# Fitting a nanobody to a helical face of RecU

An aspartate sat on a helix of the target, its negative charge beside a nonpolar patch of phenylalanine, valine and alanine. The target was the Holliday junction resolvase RecU from Bacillaceae, and the binder was a nanobody of 113 residues. Every structure and binding effect described here was predicted by computation, and none was measured in a laboratory.

Target sequence: MTVSYGKRGMALEQGIIHTNSTYRAQGIAIVDKIPTPWRVYYDKRSNRSQATPLEKSTVDFSGTIRGGRSIHFEAKSTQNKTSFPLKNVSDHQVDYLSYVHCLGAISFFIIEFETLNERYLVPIDFIVACWERMKQGGRKSIAINELRENSWLIPTTNVYCDYLSIVFKHLWE

Starting nanobody: EVQLVESGGGVVQPGGSLRLSCVASRINFSIYSMAWYRQTPGNQRDWLATITSRGVRTYADSVKGRFTVSRDNAKNTVYLQMNSLRPEDTALYYCRDLYRNYWGQGTLVTVSS

Folding the sequences together gives this model.
């Protein structure tokens, strides 16, 4: 069975949602998935209502962790074993996470290599460096060895994707 | 508003070395990614190097191995060490704040006999 584009990364997102519910039950974080907004309008020619998705001005996940600090991130998956293609990232995602980083928020990407069953917490400043390299005509992907050197493997613990263990150890300041 | 001031340019012989500096003001320098570019007359600016707030460095292929970017957050300064300079490195050199797209005024490097 072939997985459609609309299904890419859904297992990761569900794992994060379940992870987030555990964090909430433990009293250490509230992190919510931000839904896609829609524009609804009446089309007089077809005599039907139609909806089109609006582009988000934010990212997929936002919340507050113990200590009162805000957290924001995107989750991305790839079936590629050697690199993460940057075509799966949009300008607004990079811009938003960069902006909140400048405000003092914790921001990052979670990048999953599905076939390796590996998930990386990737700091936004590394994404920005790779994004600029691509925009200037360089490599259009991030090699997995670059991720291993410049980000952190996220452990599976009592939760599927224990990204807060990385946040508290490496990004808390 | 951010101000970026480049310095350290000058005339150097081929094979020589030069260190450029870029001082940033009115920002928390420690959380910004900074980059270096150069421009020759009639051409677009070429990206050379980026350094992240955590010190991760990336380079254009044309300068990898010859140029090194670094930063001193206490001085709000980013540096470009340029070694084994060639006449084609002659250009106006700029630093840039990647988060807010601020540019400096540039510093001129001339490589000639």
């Amino acid at each position: 069975m072939t997985v459609s584009y609309g299904k890419r990364g859904m297992a990761l997102e569900q794992g994060i949602i379940h992870t987030n519910s555990t964090y909430r039950a433990q009293g250490i974080a509230i992190v919510d998935k931000i839904p896609t907004p829609w524009r609804v309008y009446y089309d007089k020619r077809s005599n039907r209502s139609q909806a089109t998705p609006l582009e988000k001005s934010t990212v997929d996940f936002s919340g507050t962790i113990r200590g009162g600090r805000s957290i924001h991130f995107e989750a991305k998956s790839t079936q590629n074993k050697t690199s993460f293609p940057l075509k799966n990232v949009s300008d607004h995602q990079v811009d938003y996470l960069s902006y909140v980083h400048c405000l003092g928020a914790i921001s990052f990407f979670i990048i999953e290599f599905e076939t390796l069953n590996e998930r990386y917490l990737v700091p936004i400043d590394f994404i920005v460096a790779c994004w600029e390299r691509m925009k200037q005509g360089g490599r259009k992907s991030i090699a997995i060895n670059e991720l291993r050197e410049n980000s952190w493997l996220i452990p599976t613990t009592n939760v599927y994707c224990d990204y807060l263990s990385i946040v508290f150890k490496h990004l808390w300041e | 508003e951010v101000q970026l001031v480049e310095s350290g340019g000058g005339v150097v012989q081929p094979g020589g070395s030069l260190r450029l500096s870029c001082v940033a003001s009115r920002i928390n320098f420690s959380i910004y990614s900074m980059a270096w570019y150069r421009q020759t007359p009639g051409n677009q600016r070429d990206w050379l190097a980026t350094i992240t707030s955590r010190g991760v460095r990336t380079y254009a292929d044309s300068v990898k191995g010859r140029f090194t970017v670094s930063r001193d957050n206490a001085k709000n300064t980013v540096y470009l060490q340029m070694n084994s300079l060639r006449p084609e490195d002659t250009a106006l050199y700029y630093c840039r704040d990647l988060y807010r797209n601020y540019w400096g005024q540039g510093t001129l490097v001339t490589v000639s006999s």

Residues are numbered sequentially along each chain, not by an antibody scheme. In the starting model, the nanobody's CDR1 loop met target His101 and Cys102, CDR2 lay around the aspartate, Asp125, and CDR3 reached from target Ser98 to Glu132. Each mutant was made from the current lead, the best design up to that point, and compared with it.

## CDR3, CDR2 and the target helices

The first mutant had histidine in place of binder Tyr99, a CDR3 residue that rested against target Ser98, His101, Cys102 and Val128. In the presence of this swap, predicted binding appeared enhanced, and the mutant became the current lead. His99 formed a hydrogen bond to Ser98 and packed against Asp125 and Val128, while binder Thr52 gained contact with target Phe126. The smaller ring probably put a polar nitrogen within easy reach of the serine.

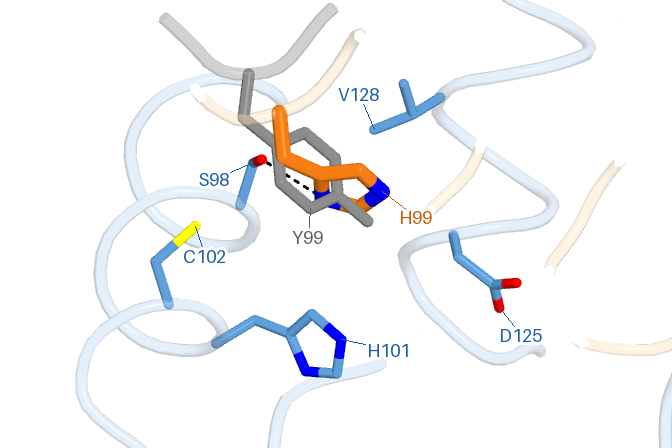
Histidine (orange) in place of binder Tyr99 (gray), with target Ser98, His101, Cys102, Asp125 and Val128 in blue. The close-ups each come from a single predicted structure, whose polar contacts are dashed; a bond that most other predictions lack is treated as absent in the text.

Next came isoleucine in place of the neighboring Leu98, which touched target Val128 and Glu132. In this mutant, modelled recognition of the target was poorer, and leucine stayed. Ile98 kept Val128 but lost Glu132. Moving the branch closer to the backbone may have drawn the side chain away from the glutamate.

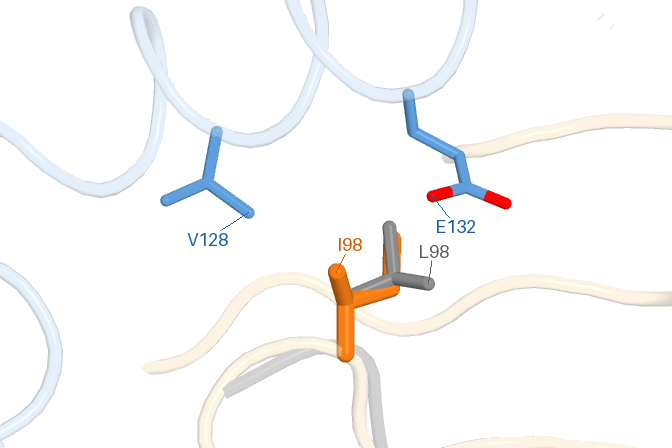
Isoleucine in place of binder Leu98, with target Val128 and Glu132.

In CDR2, tyrosine was put in place of Thr52, which lay against target Phe126. This mutant was predicted to bind far less strongly and was dropped. The modelling yielded no reliable arrangement of the complex, so new contacts could not be read. One possibility is that the ring was too large for the space.

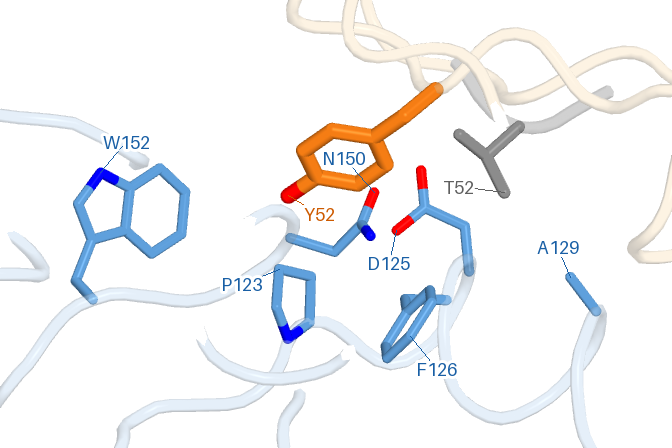
Tyrosine in place of binder Thr52, with target residues including Asp125, Phe126 and Trp152.

Another mutant had phenylalanine in place of Arg96, the CDR3 residue that formed a salt bridge with target Glu132. The prediction was that binding would weaken if this swap were introduced, so arginine remained. Phe96 found no consistent partner on the target. Binder Thr52 and His99 picked up contacts with target Asp125 and Cys102, respectively, while binder Arg100 left Cys102. The likeliest cost was the charge pairing, which a neutral ring cannot supply.

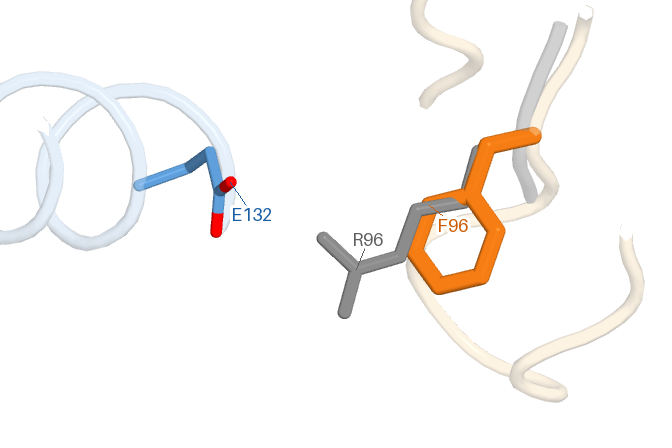
Phenylalanine in place of binder Arg96, with target Glu132.

Phenylalanine was also tried in place of binder Leu98, which lay against target Val128 and Glu132. In terms of computed binding, this made the nanobody far inferior to the current lead. The complex could not be modelled with confidence, so crowding by the rigid ring was only a plausible guess.

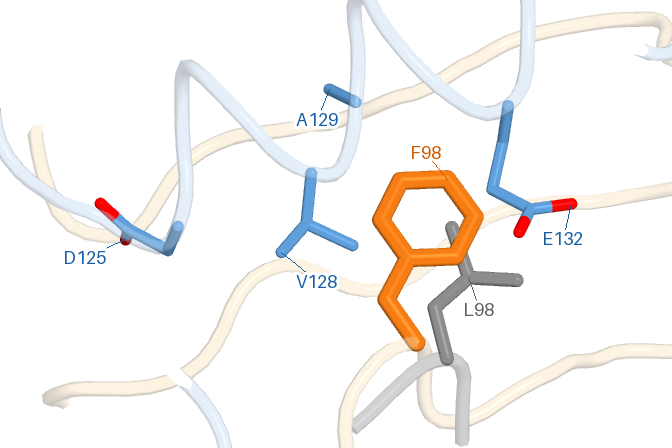
Phenylalanine in place of binder Leu98, with target Asp125, Val128, Ala129 and Glu132.

## Around target Asp125 and Phe126

In CDR1, threonine went in place of Ser33, which formed a hydrogen bond to the backbone of target Asp125. For this mutant, predicted affinity improved, and the swap was carried forward. Thr33 kept the bond and added packing against target Val128, suggesting that its extra methyl group found nonpolar surface without displacing the hydroxyl. Binder His99 also gained packing against target Ser98, His101 and Cys102, although binder Tyr32 lost target His101 and binder Thr52 lost target Phe126.

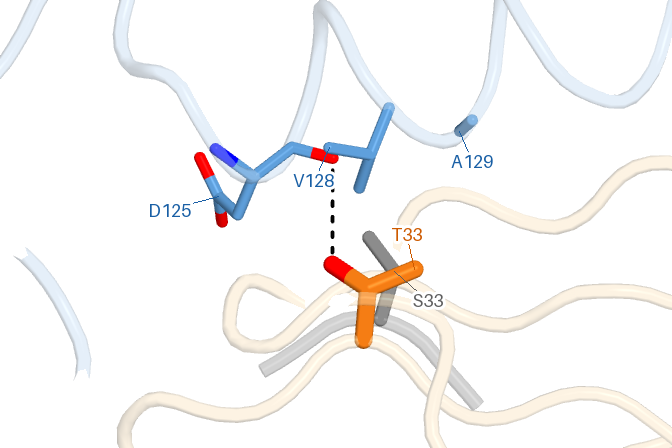
Threonine in place of binder Ser33, with target Asp125, Val128 and Ala129.

The following mutant had alanine in place of Ser53, a CDR2 residue that was hydrogen-bonded to target Asp125. With alanine present, modelled binding appeared enhanced, and this became the current lead. Ala53 bonded to Asp125 through its own backbone and also packed against it, and binder Thr52 regained target Phe126. The serine hydroxyl was apparently dispensable, since a backbone amide can also donate a hydrogen bond to a carboxylate.

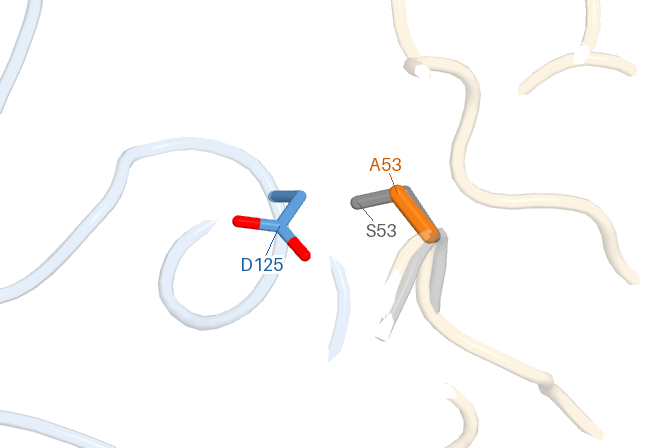
Alanine in place of binder Ser53, with target Asp125.

Lysine was then put in place of Arg54 in CDR2. The arginine made a salt bridge with target Asp125 and lay against Pro123 and Trp152. In the lysine mutant, predicted recognition was much poorer, and the swap was discarded. Lys54 only grazed Asp125 and Trp152, binder Ala53 lost its packing against Asp125, and binder Arg100 parted from target Tyr99. Charge alone seemed insufficient: arginine's flat guanidinium group can lie on a ring and pair with a carboxylate in a way that lysine's amine cannot.

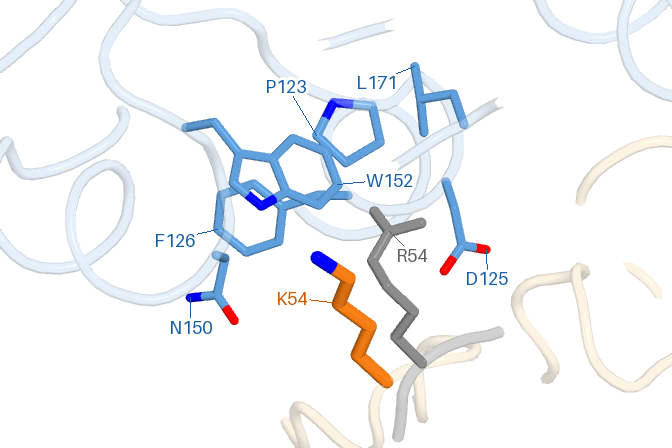
Lysine in place of binder Arg54, with target residues including Pro123, Asp125 and Trp152.

The next swap was serine in place of binder Thr52, which by then touched target Asp125 and Phe126. According to the computation, this mutant probably bound far less strongly, so threonine stayed. Ser52 merely brushed target Asp125 and Ala129, and binder Arg54 lost its salt bridge. Binder Arg100 also lost target Tyr99, though CDR1 gained contacts with target His101 and Ala129. Taken with the tyrosine result, this suggested that threonine had the size needed to seat the loop.

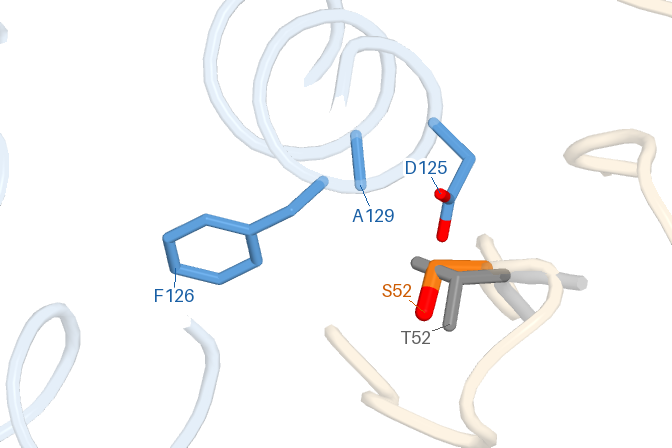
Serine in place of binder Thr52, with target Asp125, Phe126 and Ala129.

Farther along CDR2, isoleucine went in place of Val56, which contacted target Phe126 and Asn150. If this swap were introduced, binding was expected to weaken sharply, and it was not kept. Ile56 touched the same residues, and the only contact lost was between binder Thr52 and Phe126. The contacts did not explain so large a drop.

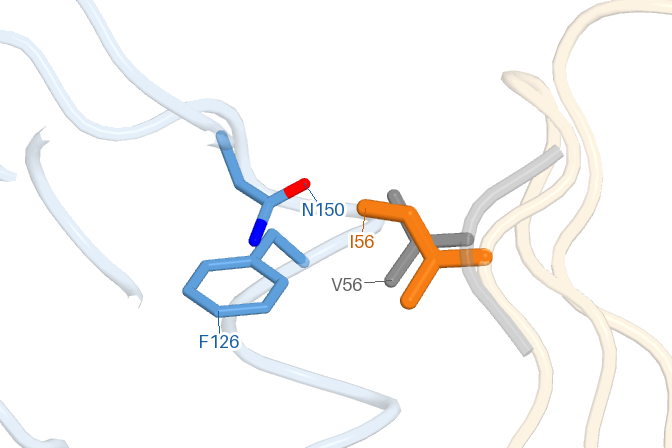
Isoleucine in place of binder Val56, with target Phe126 and Asn150.

## CDR1 and CDR3 near target His101 and Val128

In CDR1, arginine was tried in place of Ile31, which leaned on target His101 and bonded to it through the binder backbone. For predicted binding, this left the nanobody inferior to the current lead. Yet Arg31 kept those contacts and added hydrogen bonds to the His101 side chain and to the backbone of target His101 and Ala105, and its CDR1 neighbors gained packing. It also brought a positive charge close to target Arg69. That repulsion, along with CDR3 packing lost at target Ser98 and Tyr99, may have outweighed the new bonds.

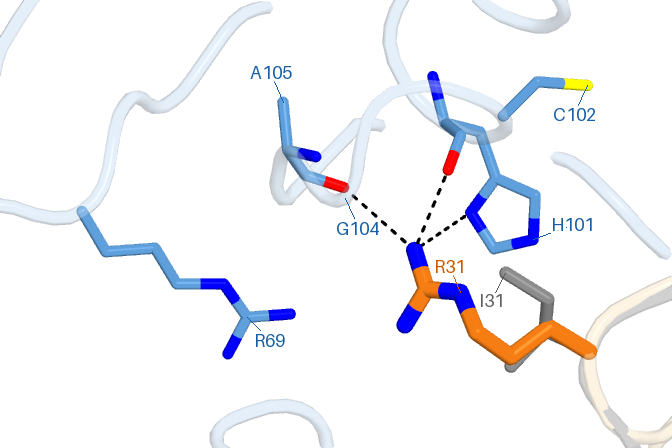
Arginine in place of binder Ile31, with target residues including Arg69, His101 and Ala105.

Back in CDR3, methionine was put in place of Leu98, still in contact with target Val128 and Glu132. For this mutant, computed affinity declined steeply, and leucine was retained. Met98 held Glu132 but lost Val128, and binder Thr52, Ala53 and Arg100 all lost packing. With isoleucine and phenylalanine also disfavored, the position appeared to need leucine's particular shape as well as its nonpolar character.

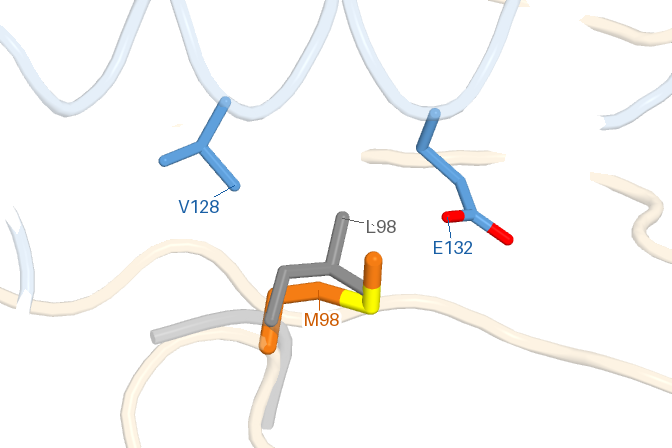
Methionine in place of binder Leu98, with target Val128 and Glu132.

Another mutant had leucine in place of binder Ile31, the residue packed against and backbone-bonded to target His101. In the presence of leucine, predicted binding appeared greatly diminished, and the current lead stood. Leu31 met His101 just as isoleucine had, while binder Thr52 lost target Phe126. These contacts offered no clear reason for the size of the loss.

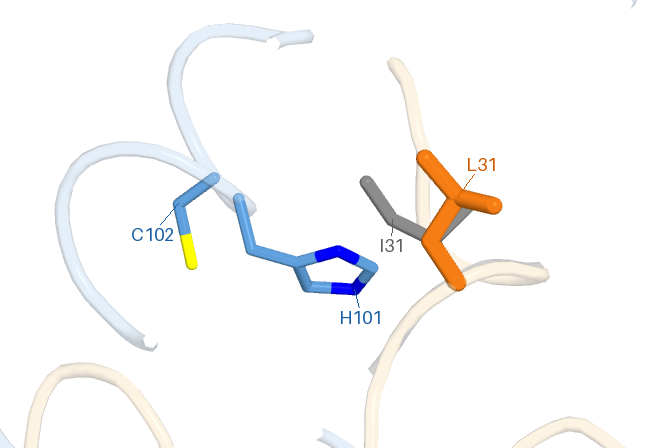
Leucine in place of binder Ile31, with target His101 and Cys102.

## The flanks at target Tyr99 and Asn150

In CDR3, leucine went in place of Arg100, which lay against target Tyr99 and Cys102. In this mutant, modelled recognition was better, and it became the current lead. Leu100 touched the same residues, so the contacts alone did not account for the gain. The arginine had made no salt bridge to the target, and leucine perhaps covered this uncharged patch without the cost of drawing a charge out of water.

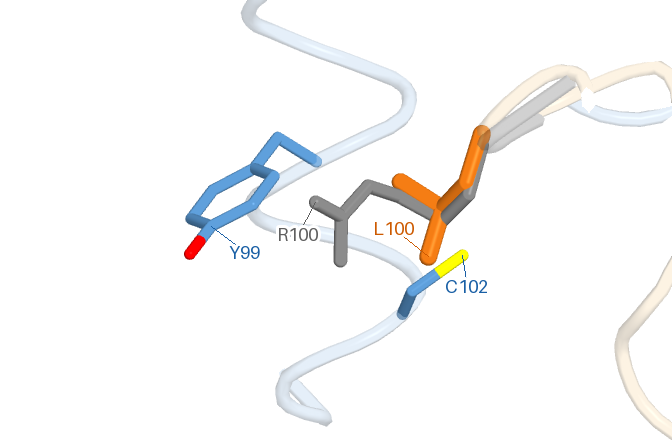
Leucine in place of binder Arg100, with target Tyr99 and Cys102.

Phenylalanine was then tried in place of Val56, the CDR2 residue beside target Phe126 and Asn150. This mutant was predicted to bind more strongly and took over as the current lead. Phe56 kept those partners and reached target Ala129 and Glu146, while the binder's Trp47 and Thr58 gained contact with target Arg133. The flat ring probably spanned surface that neither valine nor isoleucine could reach.

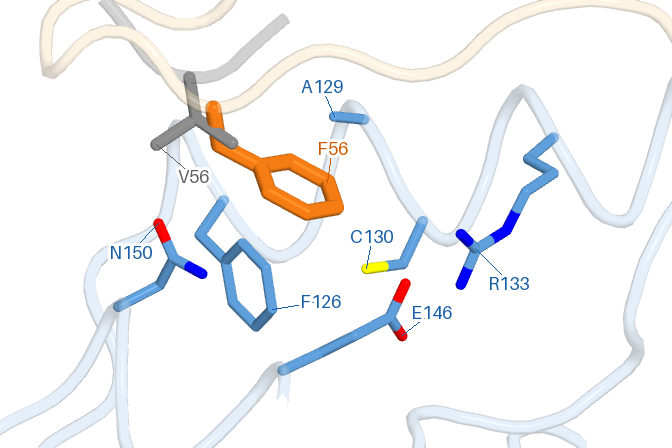
Phenylalanine in place of binder Val56, with target residues including Phe126, Ala129, Arg133, Glu146 and Asn150.

Methionine was put in place of binder Leu100, which covered target Tyr99 and Cys102. If this swap were introduced, binding was expected to stay about the same, and leucine remained. Met100 made the same contacts, which suggested that this patch accepted nonpolar side chains of more than one shape.

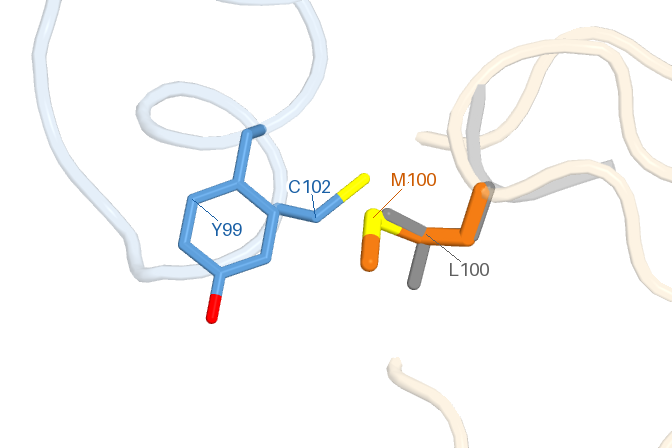
Methionine in place of binder Leu100, with target Tyr99 and Cys102.

## The whole interface

The best design overall carried threonine in place of Ser33, alanine in place of Ser53, phenylalanine in place of Val56, histidine in place of Tyr99 and leucine in place of Arg100. Its predicted binding was far better than that of the starting nanobody, and its interface was modelled with confidence.

Final nanobody: EVQLVESGGGVVQPGGSLRLSCVASRINFSIYTMAWYRQTPGNQRDWLATITARGFRTYADSVKGRFTVSRDNAKNTVYLQMNSLRPEDTALYYCRDLHLNYWGQGTLVTVSS

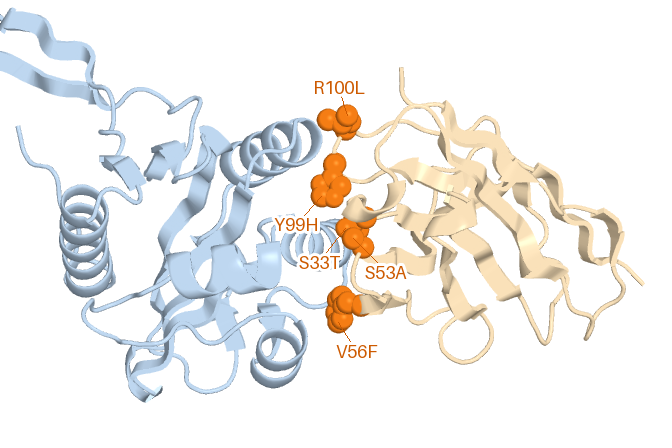
The whole final complex, with the target in pale blue, the binder in pale orange and the side chains that differ from the start as orange spheres.

The predictions favored a binder that paired the target's acidic residues with arginine. Binder Arg54 bridged to target Asp125 while lying against Pro123 and Trp152, and binder Arg96 bridged to target Glu132, which also took a hydrogen bond from framework Tyr37. Close to Asp125, compact binder residues were preferred: threonine at 33 and 52, and alanine at 53.

Around these pairs, the models favored binder leucine at 98 against target Val128, histidine at 99 bonded to target Ser98, and isoleucine at 31 beside target His101. On the flanks, they favored an aromatic ring at 56 against target Phe126, and leucine or methionine at 100 against target Tyr99 and Cys102.

The predictions argued against giving up either salt bridge, placing large rings at binder positions 52 or 98, and bringing positive charge near target Arg69. They also warned against assuming that a similar side chain would serve, since lysine at 54, serine at 52, isoleucine at 56, methionine at 98 and leucine at 31 each brought a large predicted loss of binding.